# Nanobody designs against a Photobacterium regulator of ribonuclease activity B domain-containing protein

Target sequence: MKFPHDSDGEVLNRLYQDGFEFSLPTTIEFMVDFNSWPPPDKAIYALQSEFGALEFYQPEDDCLGYVLFTISDILSYELVINTQAKASDLAQEFDGVCEAWGVFIDPYTLN

Starting nanobody, numbered sequentially along the chain: EVQLVESGGGLVQAGGSLRLSCVASGISRRIIYLAWYRQPPGNERDWVATIKHRTIEYADSVKGRFTVSRDNAKNTLYLQMNSLEPEDTATYYCWDRYIGIWGQGTLVTVSS

Predicted starting complex, target first:
């Protein structure tokens, strides 16, 4: 086990044990949840300036709306933690928080 | 403990309908990216449908007959299967792309 014992580390450790290829760049999705929708322009400009193109997913009944950005890079604990922290810092004053991320997993390459 | 549990499979005559459920439990993060796969007897798993965020995609072989929906309050993904054909006979699996886990599967048998 090579990762810390928090929620992000547990996901990374599962990926490691399942044979995820950490030596190659991958597309990593990050989601910034907002308690109020839509996010104000200041939040959008800040996230766009830092992370590039954004996708917007409006709230549904029992789910918060969220803003999606991607990073193409080597997946690591440091990348996940720093990206979530930076996105949260940019969104926090507008009731936004980044604490969800994921990578594409091909079901035929993990067994 | 994170797990996916499929249910709703069974025996149905051709032309009939079934609704499968995939319940996610033990997940501390919101489920966003789930898929249905199926494994016909003696064959490999084939992709059926995917929900990614609010976008849903279907394999050509099921398009128009199968519908995916999600109940976020119950952390459940559904597969509504209509106009079933004998070729739809398979064990159906739910798969979480972000965590890389499979459910145990639920058997669907479509008789002619």
């Amino acid at each position: 086990m090579k990762f810390p014992h928090d929620s992000d580390g547990e996901v990374l450790n599962r990926l490691y044990q399942d044979g995820f290829e950490f030596s190659l760049p991958t597309t990593i999705e990050f989601m910034v949840d907002f308690n109020s929708w839509p996010p104000p322009d200041k939040a959008i400009y800040a996230l766009q300036s830092e992370f590039g193109a954004l996708e917007f997913y409006q709230p549904e009944d029992d789910c918060l709306g969220y803003v999606l950005f991607t990073i193409s890079d080597i997946l690591s604990y440091e990348l996940v933690i720093n990206t979530q922290a930076k996105a949260s810092d940019l969104a926090q004053e507008f009731d936004g928080v980044c604490e969800a991320w994921g990578v594409f997993i091909d079901p035929y390459t993990l067994n | 403990e994170v797990q996916l549990v499929e249910s709703g499979g069974g025996l149905v005559q051709a032309g009939g309908s079934l609704r499968l459920s995939c319940v996610a439990s033990g997940i501390s993060r919101r489920i966003i990216y789930l898929a249905w796969y199926r494994q016909p007897p003696g064959n490999e798993r084939d992709w059926v449908a995917t929900i990614k965020h609010r976008t849903i995609e279907y394999a050509d072989s099921v398009k128009g007959r199968f519908t995916v929906s999600r109940d976020n309050a119950k952390n459940t993904l559904y597969l509504q299967m209509n106009s079933l054909e004998p070729e739809d006979t398979a064990t159906y699996y739910c798969w979480d792309r972000y965590i890389g886990i499979w459910g145990q599967g639920t058997l669907v048998t479509v008789s002619s």

All structures and binding effects described here are computed, not measured.

## Across the three CDR loops

What does E57Y+I99Q do to the starting nanobody? These binder positions lie in CDR2 and CDR3, and neither has known contacts because the starting design cannot be placed reliably on the target. Predicted binding is about the same, so the starting design remains the current lead. Q99 hydrogen-bonds to target R14 through both backbone and side chain, while binder Y57 finds no consistent partner.

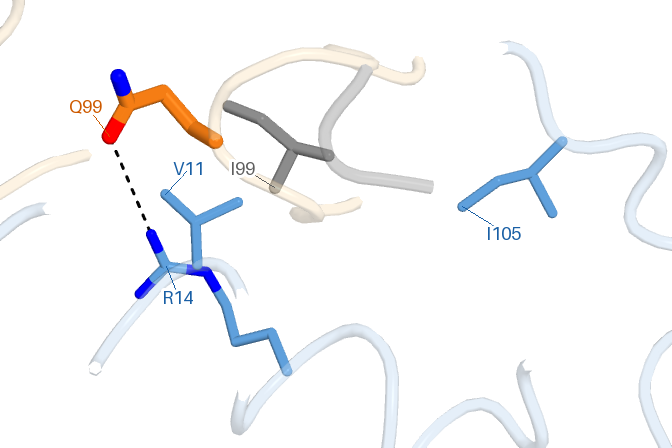
I99Q near target V11, R14 and I105, with the old side chain in gray, the new one in orange and target residues in blue. The close-ups each come from a single predicted structure, whose polar contacts are dashed; the text follows the consensus of the predictions, so the two can differ.

What happens with H53K? The original CDR2 histidine has no established contacts. By the model, this design is less likely to bind. A flexible, positively charged chain replaces a compact ring, but the binder's position remains uncertain, so contacts cannot explain the decline.

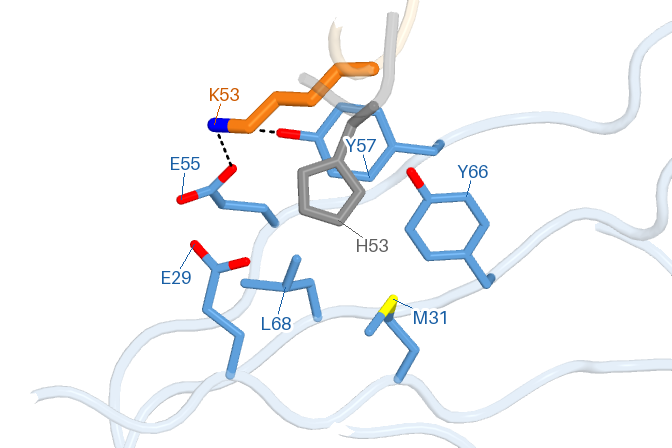
H53K with target E29, M31, Y57, Y66 and L68.

How does R54N+I99F compare? Neither the CDR2 arginine nor the CDR3 isoleucine has a known partner. The prediction is essentially unchanged, and the current lead stays. Removing a charge from one loop and adding an aromatic ring to another still yields no dependable binding geometry.

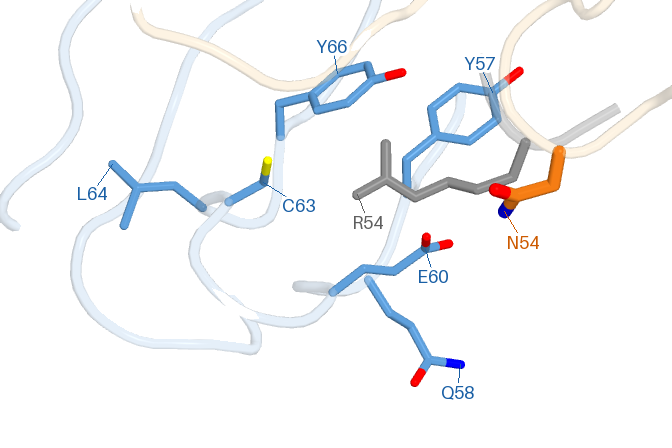
R54N with target Y57, Q58, E60 and Y66.

What is the effect of R29G+G100Q? This removes a side chain in CDR1 and adds one in CDR3, both at positions without established contacts. The model rates the design less likely to bind. It has no settled placement either, leaving the cause unclear.

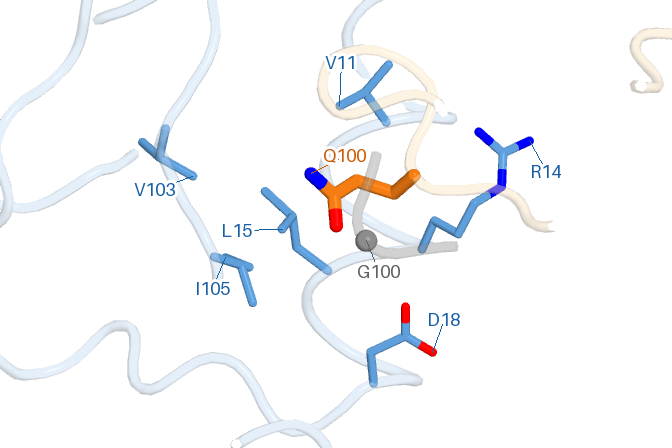
G100Q with target R14, L15, D18 and I105.

What comes of K52R+E57Y, both in CDR2? Again, the old residues have no defined partners. This design is more likely to bind, by the model, and becomes the current lead. R52 forms a salt bridge with target E29 and rests against F104, while binder Y57 meets target P107 and Y108. Arginine's broad, flat, charged end plausibly suits an acid beside an aromatic ring. E57Y brought no gain alongside I99Q, which points toward R52, but neither substitution is tested alone.

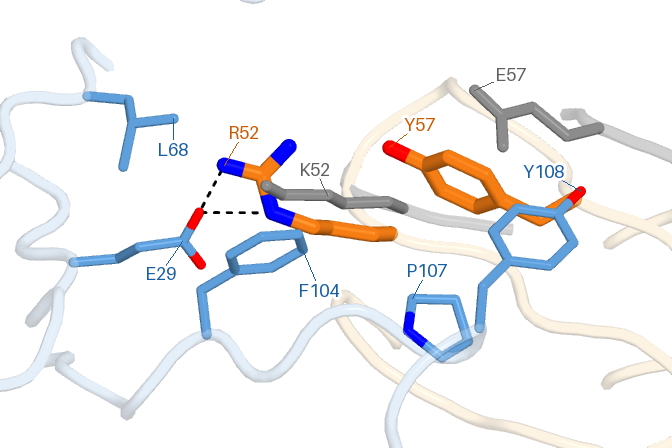
K52R and E57Y with target E29, F104, P107 and Y108.

## CDR1 and its neighbours at the target's strands

How does the current lead respond to R29E+R30K in CDR1? Binder R29 lies against target A100, and R30 touches C63 and Y66 while hydrogen-bonding to the L64 backbone. The design is less likely to bind, by the model. It no longer settles reliably on the target. An added negative charge may suit this acidic protein poorly, though the two substitutions cannot be separated here.

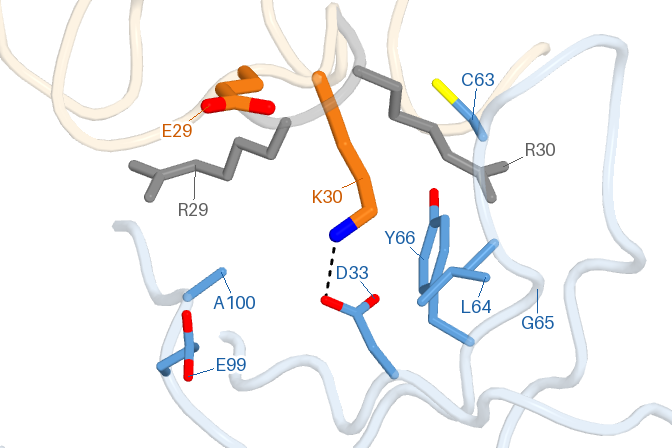
R29E and R30K with target C63, L64, Y66 and A100.

What does Y98L+G100S do in CDR3? Binder Y98 hydrogen-bonds to target E29 and sits against M31 and G102, while G100 only grazes R14 and D18. The design is predicted to bind more weakly. L98 merely brushes target V11, W101 and G102, although S100 meets R14 and hydrogen-bonds to D18. Binder Y33 gains a bond to E29 but loses one to the I105 backbone, and R29 leaves A100. Losing tyrosine's ring and hydroxyl probably outweighs the new contacts.

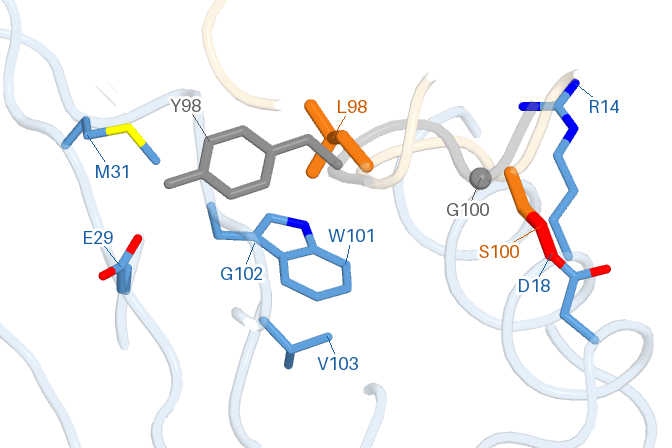
Y98L and G100S with target R14, D18, E29, M31 and G102.

How does R29T+G100R fare? In the current lead, binder R29 contacts target A100, and G100 is just within reach of R14 and D18. Weaker binding is predicted. The nanobody docks differently, with T29 against target G102 and R100 touching target Y57 and hydrogen-bonding to Y66. These contacts belong to another arrangement, so they say little about either residue's fit in the previous one.

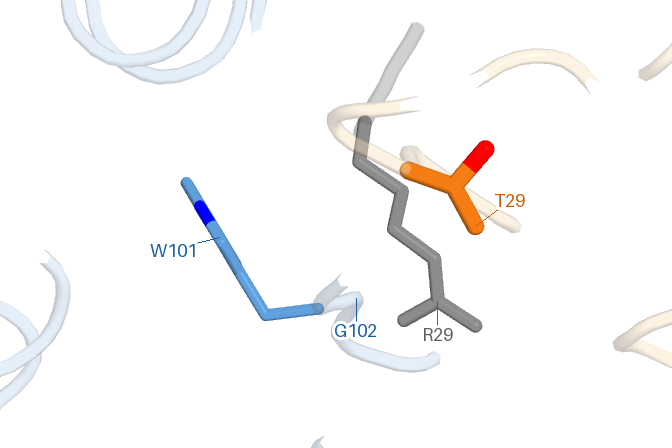
R29T with target W101 and G102, the old binder laid onto the new pose.

What about R30K by itself? The arginine contacts target C63 and Y66 and donates a hydrogen bond to the L64 backbone. By the model, the lysine version is less likely to bind. Its placement becomes uncertain even though the charge is kept, suggesting that arginine's shape and multiple hydrogen-bond donors matter. This substitution could also account for the R29E+R30K result without any effect from R29E.

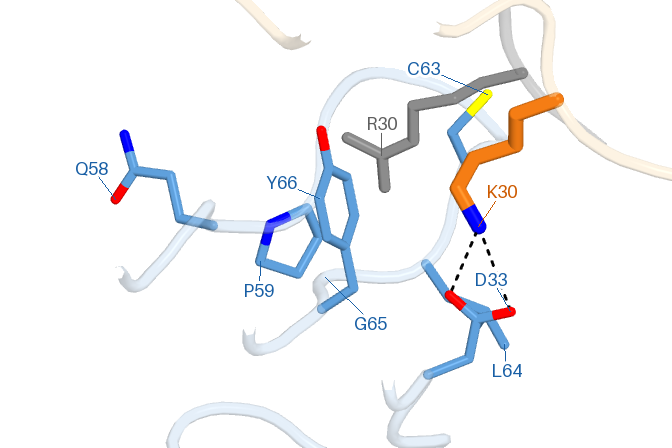
R30K with target D33, C63, L64 and Y66.

What follows from R52F+Y98H? Both old residues engage target E29, R52 by a salt bridge and Y98 by a hydrogen bond. R52 also touches F104, and Y98 touches M31 and G102. The model finds this design less likely to bind. No reliable placement emerges, perhaps because two partners of E29 change at once: phenylalanine cannot pair with the acid, and histidine has a shorter reach than tyrosine.

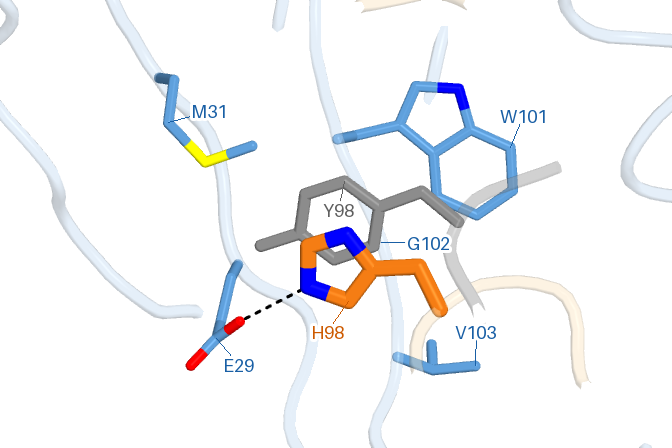
Y98H with target E29, M31, W101 and G102.

Where does Y33L+T50R take the design? Y33 in CDR1 leans on target F104 and hydrogen-bonds to the I105 backbone, while T50 in CDR2 touches P107. It is far less likely to bind, by the model. The binder loses its defined position. Leucine lacks tyrosine's hydroxyl and flat ring, and arginine may be too bulky beside P107, so either substitution could be responsible.

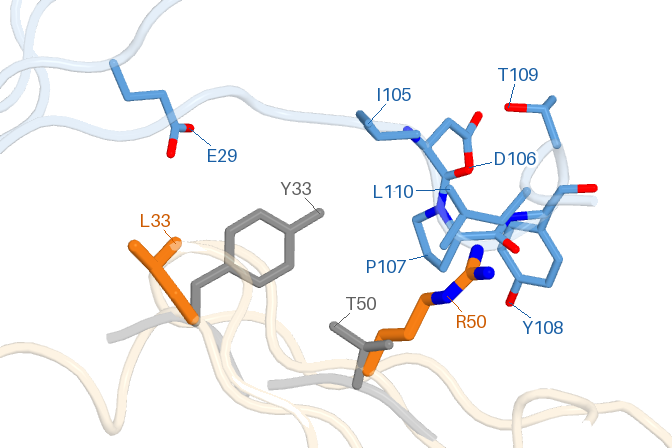
Y33L and T50R with target E29, I105, P107 and Y108, the variant laid onto the earlier design's pose.

## CDR3 and the loops around it

What does R97A alone do? This CDR3 arginine rests against target I105. The design is predicted to bind more tightly and becomes the current lead. The binder shifts, and A97 touches F104 and makes a backbone-to-backbone hydrogen bond with I105. Framework Y37 reaches target P107 and Y108, and the backbone of R45 bonds to Y108. Meanwhile, binder R29 leaves A100, and R30 lets go of L64 and Y66. A small side chain probably lets the two backbones approach more closely.

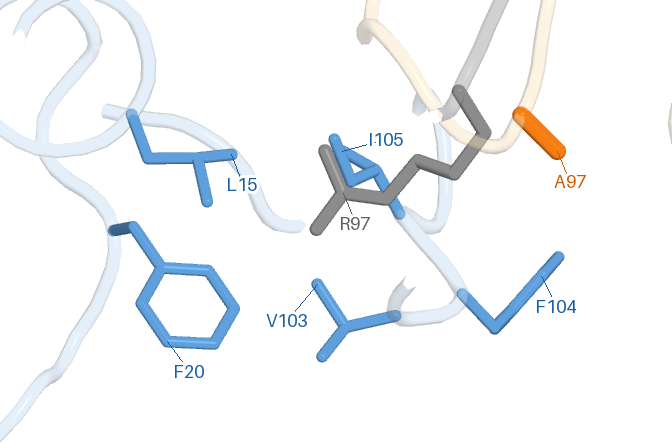
R97A with target L15, V103, F104 and I105.

How does R30Y+R52P compare? In the current lead, both arginines make salt bridges, R30 with target D33 and R52 with target E29. The prediction is for weaker binding. Y30 touches C63, P52 has no lasting contact, and binder R54 gains a hydrogen bond to the target's L64 backbone. Losing both charge pairs is a likely cause, and proline may also distort CDR2.

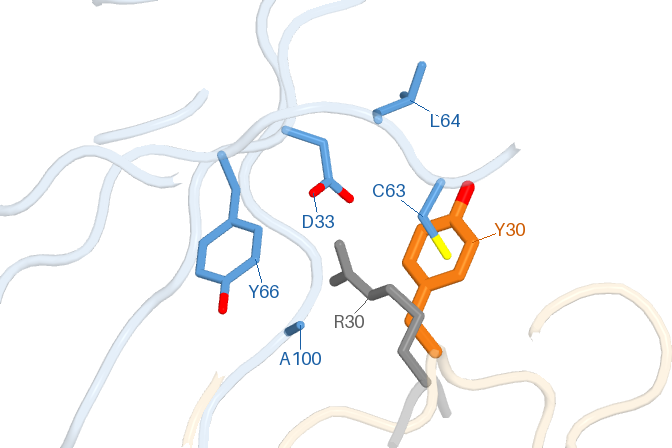
R30Y with target D33, C63, L64 and Y66.

What happens with A97L+G100S? Binder A97 contacts target F104 and bonds to the I105 backbone, while G100 skims D18, I105 and L110. This design is predicted to bind much more weakly. L97 hardly reaches I105, and binder W95 loses its hydrogen bond to that residue's backbone. S100 bonds to D18, and binder R52, Y98 and I101 gain contacts with target F104, W101 and R14, respectively. Leucine may obstruct the close approach that alanine allows, although G100S could share the blame.

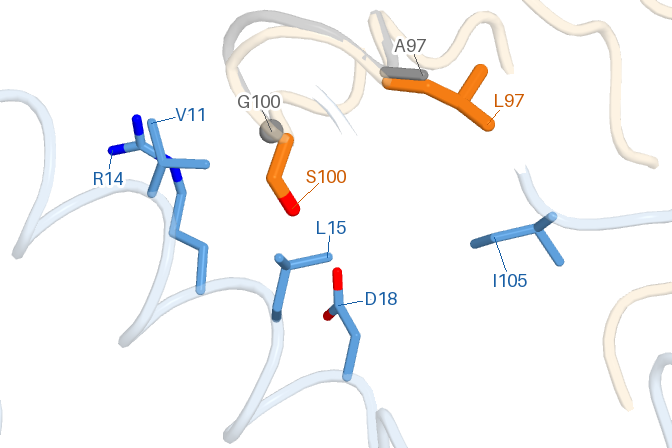
A97L and G100S with target R14, L15, D18 and I105, the old binder laid onto the new pose.

What is the effect of I99S+G100H? Both CDR3 residues make only glancing contacts, I99 with target R14, D18 and I105, and G100 with D18, I105 and L110. Much tighter binding is predicted, and this design becomes the current lead. The backbone of S99 hydrogen-bonds to R14, while H100 lies against R14 and L15 and bonds to D18, all in a target helix.

The binder shifts again. Its Y33 bonds to the I105 backbone, and framework W47 takes over from Y37 and R45 at target P107 and Y108. Serine at position 100 also bonded to D18, so histidine's broader coverage of the helix may be the difference, but the gain belongs to the pair of substitutions.

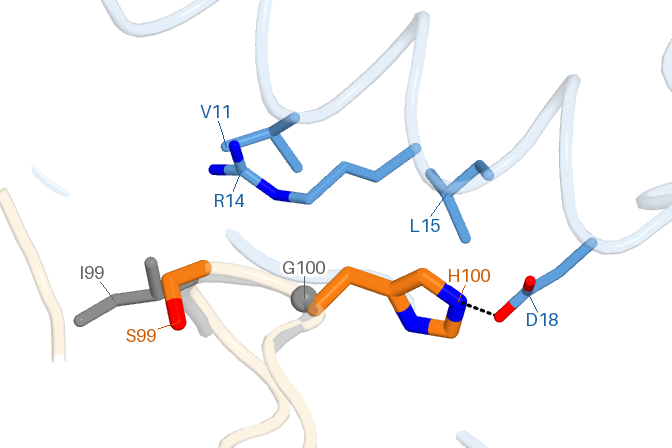
I99S and G100H with target R14, L15 and D18, the old binder laid onto the new pose.

What does S99Q do on its own? The serine holds target R14 through a backbone hydrogen bond. Predicted binding stays about level, and the current lead is kept. Q99 preserves that bond and adds another to R14 through its side chain. The extra bond may be worth little if it competes with water or restrains two flexible side chains.

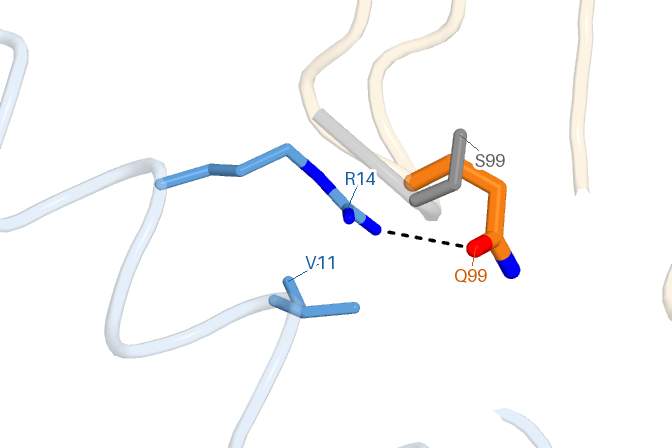
S99Q with target V11 and R14.

## CDR1 and CDR2 facing target M31 and Y66

How does I32F fare? This CDR1 isoleucine nestles against target M31 and Y66. The design is predicted to bind far more weakly. F32 keeps no consistent contact, binder H53 loses its close fit with target E29, and binder Y98 loses its contact with A100. The larger, rigid ring probably fits poorly here and disturbs the neighbouring loops.

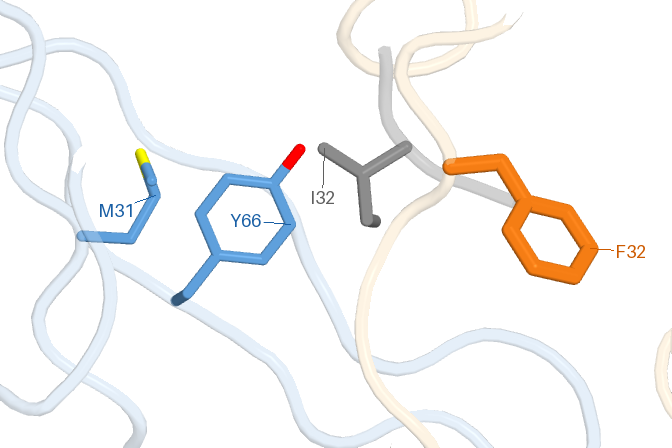
I32F with target M31 and Y66.

And what about I32F+R54T? Besides the contacts of I32 with M31 and Y66, the current lead has R54 lying along target Y57 and E60, forming a salt bridge with E60 and bonding to the Q58 backbone. Here too, the model predicts much weaker binding. T54 retains only the contact with target Y57. F32 does touch M31 and Y66 this time, binder R30 reaches Y66, and binder Y57 meets P107 and Y108. Yet the same H53 and Y98 contacts disappear, again suggesting that the ring disturbs its neighbours. Since I32F is so costly alone, the effect of R54T remains unclear.

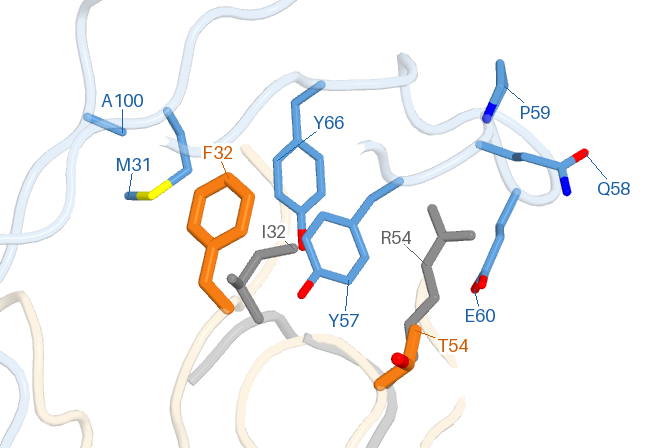
I32F and R54T with target M31, Y57, Q58, E60 and Y66.

## The whole interface

The best design overall carries K52R+E57Y+R97A+I99S+G100H. It has a confidently modelled interface and is far more likely to bind than the starting nanobody, by the model.

Final sequence: EVQLVESGGGLVQAGGSLRLSCVASGISRRIIYLAWYRQPPGNERDWVATIRHRTIYYADSVKGRFTVSRDNAKNTLYLQMNSLEPEDTATYYCWDAYSHIWGQGTLVTVSS

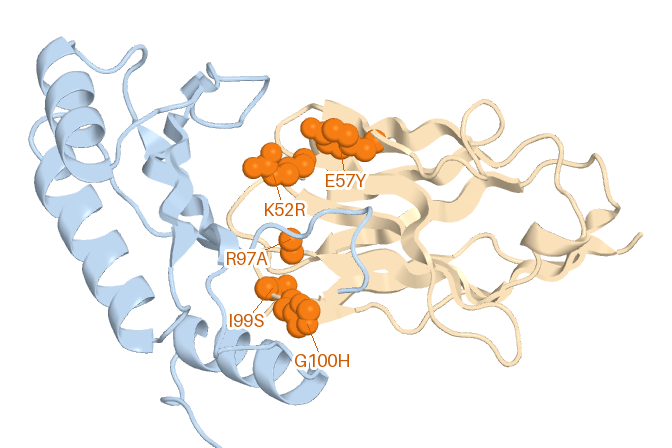
The whole final complex, with the target in pale blue, the binder in pale orange and side chains that differ from the start as orange spheres.

On the target's strands, the predictions favor polar partners around E29, supplied by binder R52, H53 and Y98. Beside them, M31 and Y66 suit the compact hydrophobic side chain of binder I32. Binder R54 and framework R70 pair with target E60, though their individual value is not isolated, and R30 touches C63.

Along the target loop from F104 to Y108, the predictions favor aromatic binder residues, with Y33 at F104, W95 at I105 and W47 at P107 and Y108. They also favor a small residue at binder position 97. At the helix carrying R14, L15 and D18, they favor histidine at binder position 100 together with serine or glutamine at 99, and binder I101 adds a contact with R14.

The clearest substitutions to avoid are I32F and, in the lead where it was tested, R30K. Designs that replace binder Y33, R52 or Y98, or enlarge A97, are also predicted to be poorer binders, although each carries a second substitution.